# Editing a minibinder against a DUF494 family protein

An acidic surface with exposed hydrophobic groups poses a double problem: a binder must cover the greasy side chains without stranding the nearby carboxylates away from water or a partner. This site, on a DUF494 family protein from the Patescibacteria group, offered that mixture across helices and loops. Nothing here was made or assayed; all structures and binding outcomes were computed.

Target sequence: MVAAKKPNDGLGKLIRLLIDFDAFVVSEWPTTMEELLTILVDNDLLDDSNQGKVLSCETAEEQLAALVEMLIVDGILEPSYRKDLGLPEPEPSPLPSLG

Starting binder: MREKLRALFARIRAKLEAMMEKVKSPEAMAEYTRRVYGEDFERFLKENGLKLEDLSEEDREFFDGNRRFQIRVFVRRARKRLKRLAAQ

Predicted starting complex, target first:
Amino acid sequence: MVAAKKPNDGLGKLIRLLIDFDAFVVSEWPTTMEELLTILVDNDLLDDSNQGKVLSCETAEEQLAALVEMLIVDGILEPSYRKDLGLPEPEPSPLPSLG
Amino acid sequence: MREKLRALFARIRAKLEAMMEKVKSPEAMAEYTRRVYGEDFERFLKENGLKLEDLSEEDREFFDGNRRFQIRVFVRRARKRLKRLAAQ
Repeated sequence: MVAAKKPNDGLGKLIRLLIDFDAFVVSEWPTTMEELLTILVDNDLLDDSNQGKVLSCETAEEQLAALVEMLIVDGILEPSYRKDLGLPEPEPSPLPSLG
Repeated sequence: MREKLRALFARIRAKLEAMMEKVKSPEAMAEYTRRVYGEDFERFLKENGLKLEDLSEEDREFFDGNRRFQIRVFVRRARKRLKRLAAQ
């Protein structure tokens, strides 16, 4: 049954990771990408311009992929978390095949 | 063990938030963050009657992941805050 796609499954994993790391103080943890992006911008973890770029993606999977890449490029997340979030490795860095 | 580590992380974050208001450079923030994680983790182990070797590899990686994450976050936040203050 894991093949059945759940709404926000990858988003839920990212939110869980941020909760586990006590990333920021909020009264309610977000449940949507829009809410998460607002919190990230408010905490200086994401630039305003990147918020719009993420939301312009057509699918939730694309939005998640875009956000995670931005956080990795900015040094907020380690690249290893792509696999934990179900995201593909970027070309041409197939790290497991080089290791 | 995760609960205790999360409580430790929350206490450390509170210290980092307080330092953020007075830190003068991103490098100083990085140094402070590393020091607090070292000192408070040592205290955590002693308070719980633990040695580092008593922690599972999974728990050690959980701590180290949090440490690296928060160094990156607070250095970035310090850089942005100081840039905003300089623009005022």

The 88-residue binder faced the site with its first and third helices. It served as the initial working design, and each candidate was built from and compared with the working design of the moment.

## Leucine in place of Arg13

Leucine at this first-helix position was predicted to impair binding. Arginine had formed a salt bridge with target Asp22 and hydrogen-bonded to its backbone. Leucine can do neither, which probably explains why the candidate could not be placed reliably. Arg13 stayed.

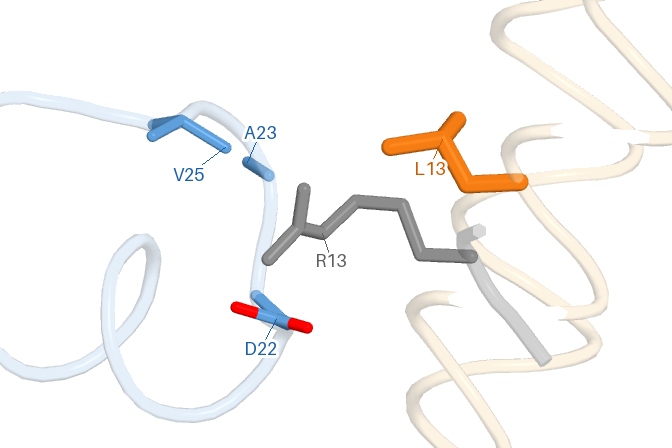
Leucine in place of Arg13 near target Asp22, Ala23 and Val25, with the old side chain gray, the new one orange and target residues blue. Each close-up shows one of several predicted models, with close polar atoms joined by dashes; the text counts only contacts that most of the models share.

## Glutamate in place of Arg2, phenylalanine in place of Arg72, isoleucine in place of Lys80

These edits were expected to give a much weaker binder and were dropped. Binder Arg2 had grazed target Asp20, while Arg72 and Lys80 had paired with target Glu78 and Asp47. Removing so much positive charge opposite an acidic surface plausibly hurt, though no single edit could be blamed.

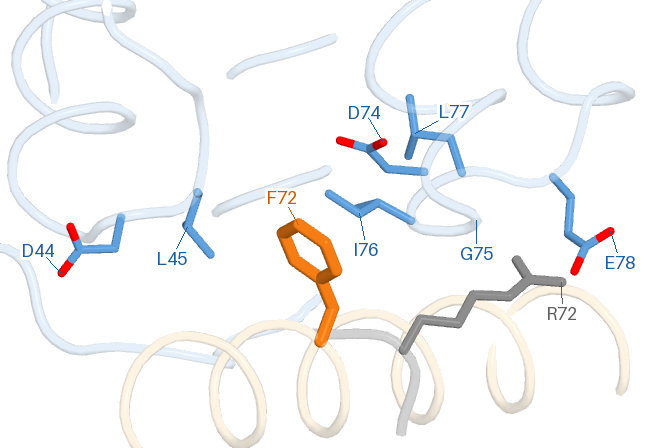
Phenylalanine in place of Arg72, with target Gly75, Ile76 and Glu78.

## Arginine in place of Ala10

This first-helix edit left predicted binding about the same. Like alanine, arginine only brushed target Asp22, so the added charge found no steady partner. Ala10 remained.

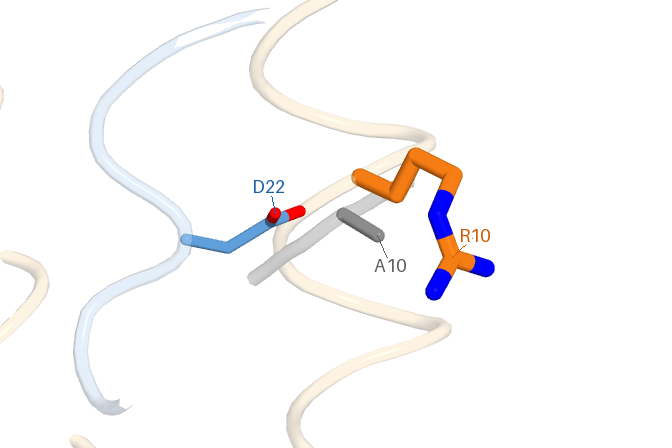
Arginine in place of Ala10, beside target Asp22.

## Aspartate in place of Arg6, leucine in place of Arg76

The pair was predicted to destabilize the complex and was discarded. Binder Arg6 had paired with target Asp20, despite lying near target Arg16. On the third helix, Arg76 had bridged target Asp47 and Asp74. Neither replacement could supply those salt bridges, a likely reason the binder's position became uncertain.

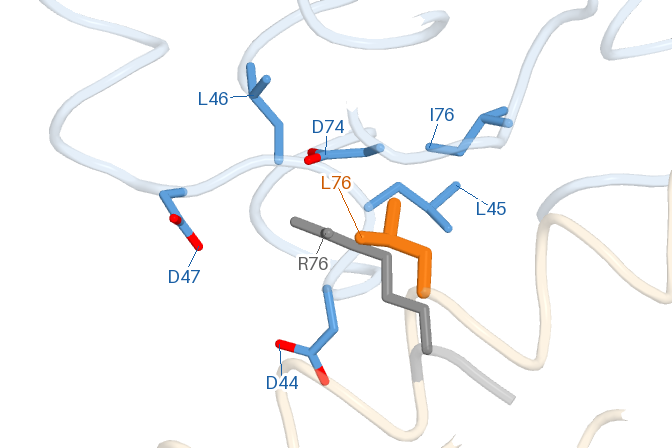
Leucine in place of Arg76, with target Leu45, Asp47, Asp74 and Ile76.

## Aspartate in place of Arg6, arginine in place of Gln70

A weaker binder was expected from this combination, which was set aside. Aspartate again risked repelling target Asp20. Binder Gln70 had hydrogen-bonded to the backbone of target Phe21 and Asp22, where arginine may have been too long. No dependable model emerged to separate these possibilities.

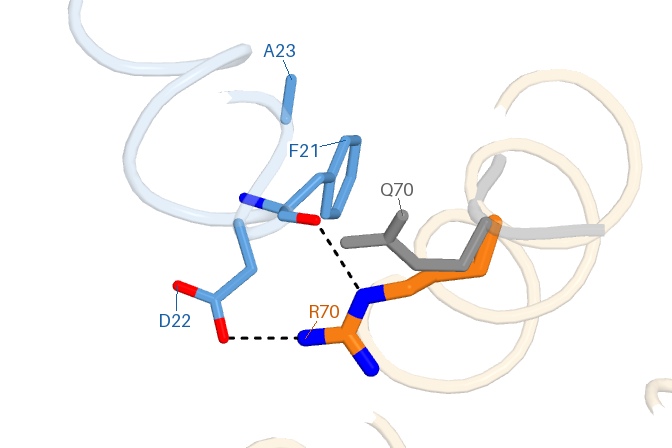
Arginine in place of Gln70, near target Phe21, Asp22 and Ala23.

## Histidine in place of Asn66, threonine in place of Val75

These third-helix edits made little difference to predicted binding and were not kept. Histidine lost asparagine's hydrogen bond to the backbone of target Phe21 but rested against that residue and Asp22, perhaps an even trade. Binder position 75 made no lasting target contact either way.

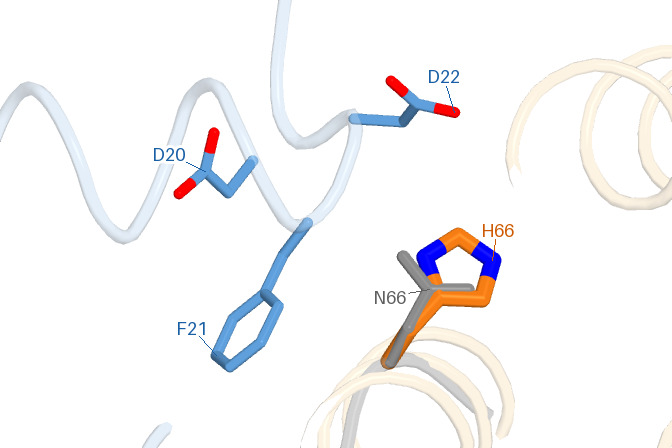
Histidine in place of Asn66, with target Asp20, Phe21 and Asp22.

## Isoleucine in place of Arg6, leucine in place of Phe69

Together, the edits were predicted to impair binding severely and were rejected. Binder Phe69 had nestled among target Leu18, Phe21, Ala23 and Ile76. Short, branched leucine may have filled that patch poorly, but isoleucine also removed the charge facing target Asp20.

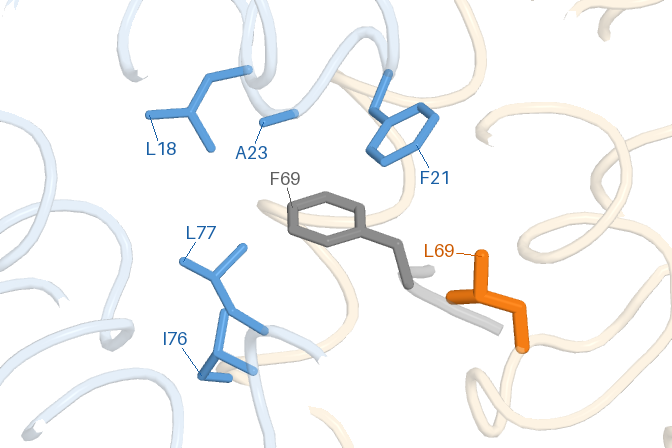
Leucine in place of Phe69, overlaid on the earlier pose near target Leu18, Phe21, Ala23 and Ile76.

## Threonine in place of Asn66, methionine in place of Phe69, glycine in place of Arg72

This third-helix trio was predicted to stabilize the complex greatly and became the working design. Threonine lay against target Phe21 without asparagine's hydrogen bond. Methionine retained target Leu18, Phe21 and Ala23 but not Ile76. Glycine gave up arginine's salt bridge to target Glu78 and hydrogen bond to the Gly75 backbone.

Elsewhere, binder Val73 reached target Ala23, and Arg76 gained contact with target Asp44 and the Leu45 backbone. Binder Arg13 lost its backbone hydrogen bond to target Asp22, and Phe62 lost touch with target Asp20. Smaller or more flexible side chains may have let the helix settle better, but no edit could be credited alone.

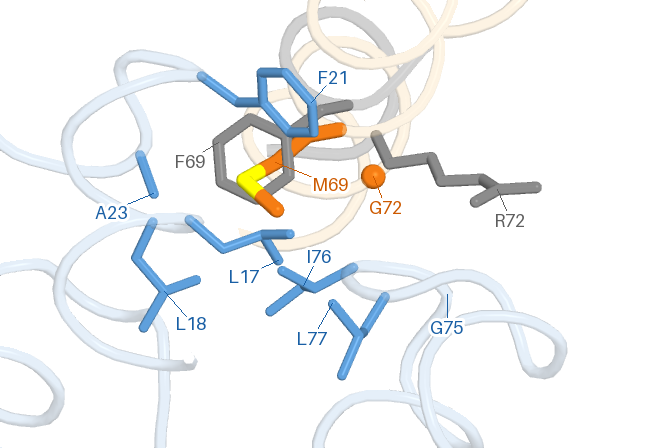
Methionine in place of Phe69 and glycine in place of Arg72, with target Leu18, Phe21, Ala23 and Gly75.

## Lysine in place of Arg76

Lysine here was predicted to improve binding and was carried forward. It preserved the salt bridges to target Asp47 and Asp74 while giving up hydrogen bonds to the backbone of Asp44 and Leu45. Its chain still lay along target Leu45, now touching Asp74 and Ile76 instead of Asp44 and Leu46. The slimmer cation apparently fitted better between the acids.

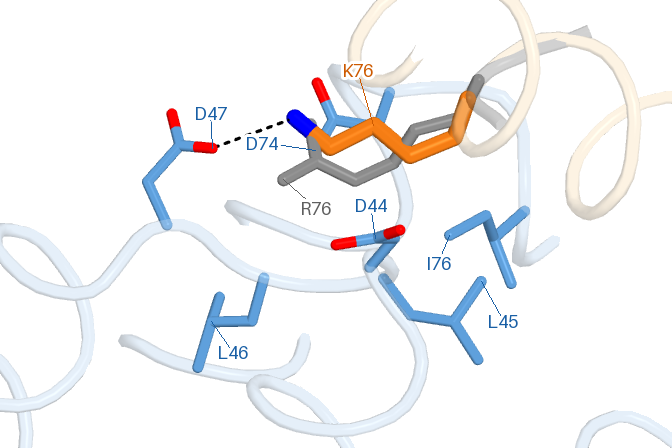
Lysine in place of Arg76, among target Leu45, Asp47, Asp74 and Ile76.

## Asparagine in place of Gly65, tryptophan in place of Gln70, arginine in place of Lys76

The candidate was expected to be a far weaker binder and was abandoned. Binder Gly65 had skimmed target Phe21, so asparagine might have crowded it, while bulky tryptophan could hardly reproduce glutamine's backbone hydrogen bonds. Arginine had served at position 76 before, making its return an unlikely sole cause.

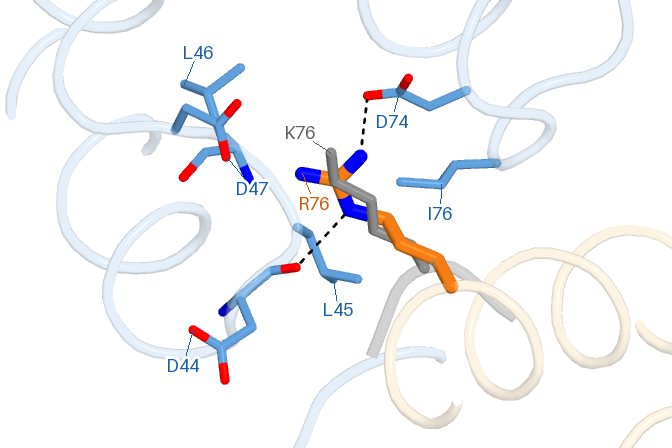
Arginine in place of Lys76, with target Leu45, Asp47 and Asp74.

## Glycine in place of Arg77

This third-helix edit was predicted to destabilize the complex sharply. Arginine had leaned on target Asp44 and Leu45. Glycine made no steady contact, and binder Lys76 lost touch with target Ile76. Lost packing and glycine's tendency to loosen helices may both have contributed. Arg77 was retained.

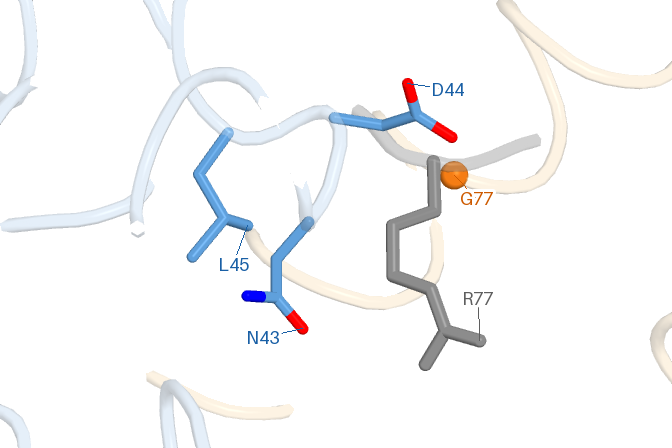
Glycine in place of Arg77, near target Asn43, Asp44 and Leu45.

## Leucine in place of Met20, asparagine in place of Gln70

A stronger binder was expected from this pair, which entered the working design. Asparagine kept the hydrogen bonds to the backbone of target Phe21 and Asp22, while binder position 20 stayed clear of the target. Binder Arg13 gained contact with target Val25, and Val73 with target Ile76. The shorter amide may have drawn the surfaces closer, although leucine could have helped through the fold.

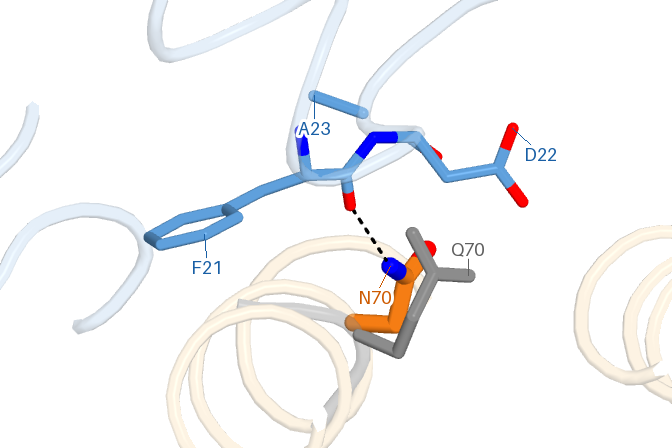
Asparagine in place of Gln70, with target Phe21, Asp22 and Ala23.

## Glutamate in place of Lys24, threonine in place of Lys51

These loop edits were predicted to impair binding greatly and were dropped. Neither lysine had held a target contact. Lower net positive charge might have weakened attraction to the acidic target, but the contacts offered no explanation.

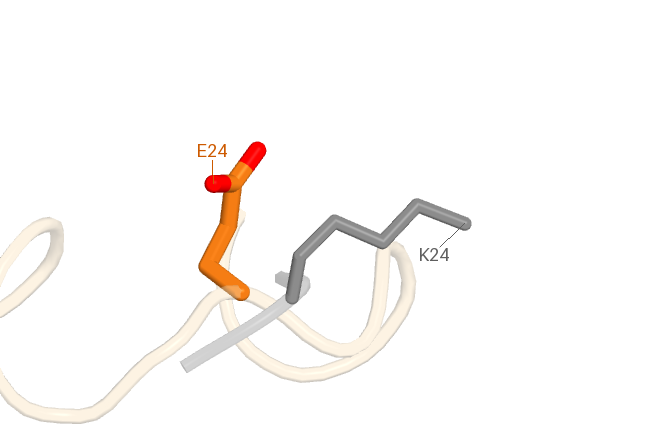
Glutamate in place of Lys24, overlaid on the earlier pose with no target residue nearby.

## Arginine in place of Glu42, glutamate in place of Leu85

Much weaker binding was predicted, so neither edit survived. Both positions, on the second and third helices respectively, lacked steady target contacts, leaving the loss unexplained.

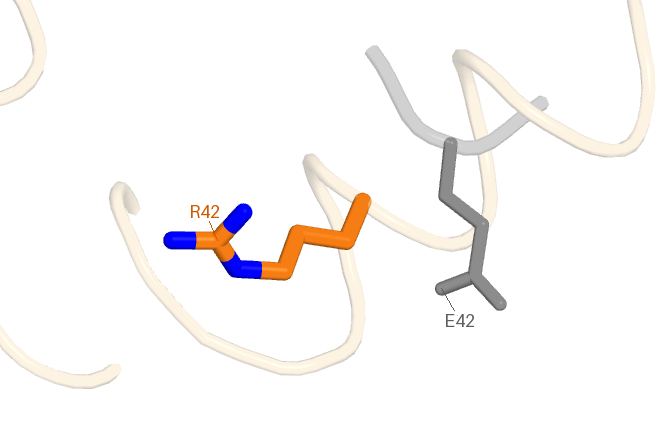
Arginine in place of Glu42, overlaid on the earlier pose away from the target.

## Asparagine in place of Asp59

This edit was predicted to destabilize the complex markedly and was rejected. Asp59 had no lasting target partner. Aspartate often stabilizes the start of a helix, so the cost may have arisen within the binder's third helix.

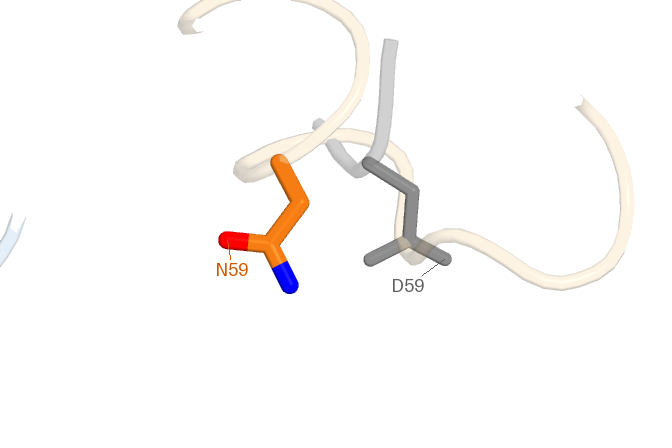
Asparagine in place of Asp59, overlaid on the earlier pose with no target residue close by.

## Alanine in place of Glu47

Alanine on the second helix was expected to give a far weaker binder, so Glu47 stayed. The contacts did not explain why, and the result showed that removing negative charge was not automatically helpful.

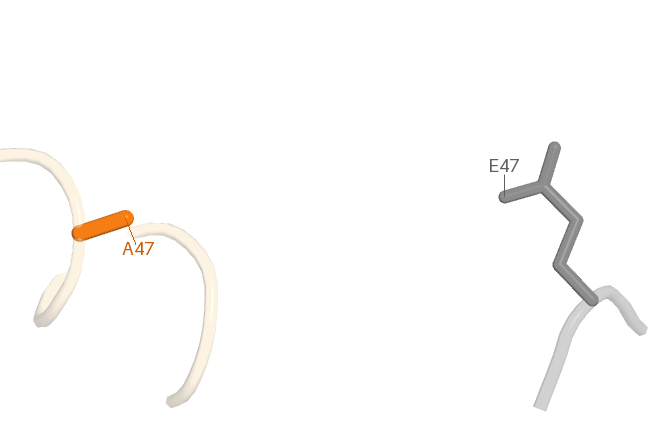
Alanine in place of Glu47, overlaid on the earlier pose away from the target.

## Arginine in place of Lys46, glutamate in place of Asp64

The pair was predicted to impair binding heavily and was discarded. Both edits preserved charge, and neither original residue had steadily touched the target, so the cause remained unclear.

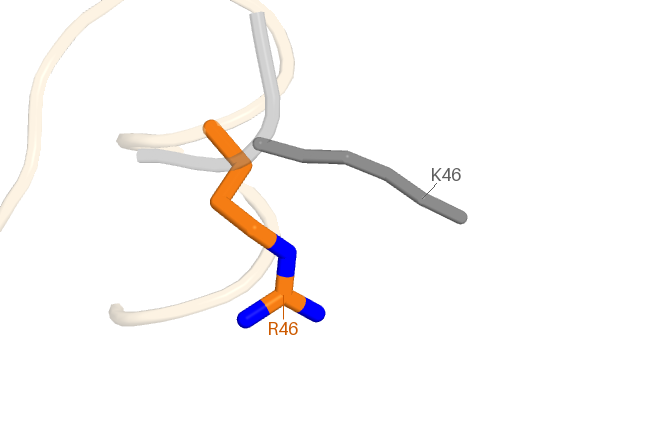
Arginine in place of Lys46, overlaid on the earlier pose with no target residue in range.

## Alanine in place of Arg43, alanine in place of Glu61

These alanines were expected to make a much weaker binder and were not adopted. Binder Arg43 had no steady target contact, and Glu61 only grazed target Phe21, seemingly too little to explain the loss.

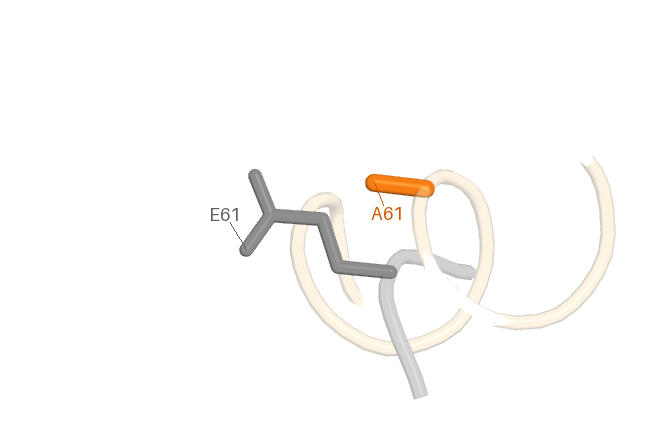
Alanine in place of Glu61, overlaid on the earlier pose with no target residue nearby.

## The final design and what the target favored

The best design carried Leu20, Thr66, Met69, Asn70, Gly72 and Lys76. It was predicted to bind far more strongly than the start, with a confidently modelled interface.

Final binder: MREKLRALFARIRAKLEAMLEKVKSPEAMAEYTRRVYGEDFERFLKENGLKLEDLSEEDREFFDGTRRMNIGVFVKRARKRLKRLAAQ

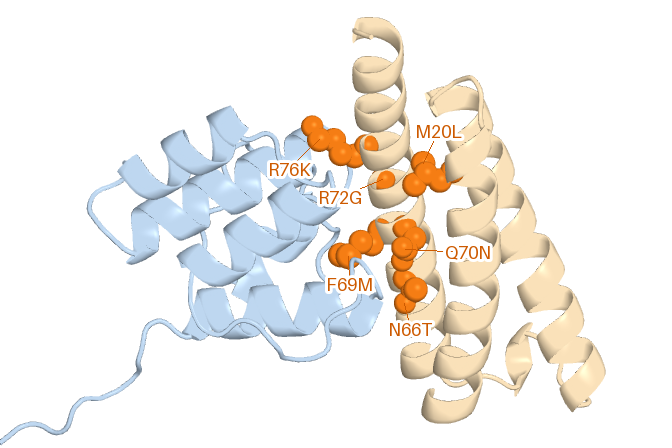
The final complex, with the target pale blue, the binder pale orange and side chains that differ from the start as orange spheres.

The predictions favored a closely fitted nonpolar center: flexible Met69 against target Leu17, Leu18, Phe21 and Ala23, Val73 against target Ala23, Leu45 and Ile76, and Phe62 and Thr66 against target Phe21. A short amide at binder position 70 suited the target backbone at Phe21 and Asp22, and position 72 needed no side chain in this setting.

Around that center, the models favored cations. Binder Arg13 met target Asp22, Lys76 bridged target Asp47 and Asp74, and Arg77 covered target Asp44 and Leu45, each supported by a single-edit comparison. Binder Arg6, Arg68, Lys80 and Arg84 paired with target Asp20, Glu78, Asp47 and Asp44, respectively.

The predictions argued against stripping the side chain from position 77 or the charge from position 13 and, less directly, against losing Arg6 or adding bulk at position 70. They also discouraged assuming that residues away from the interface were free to change.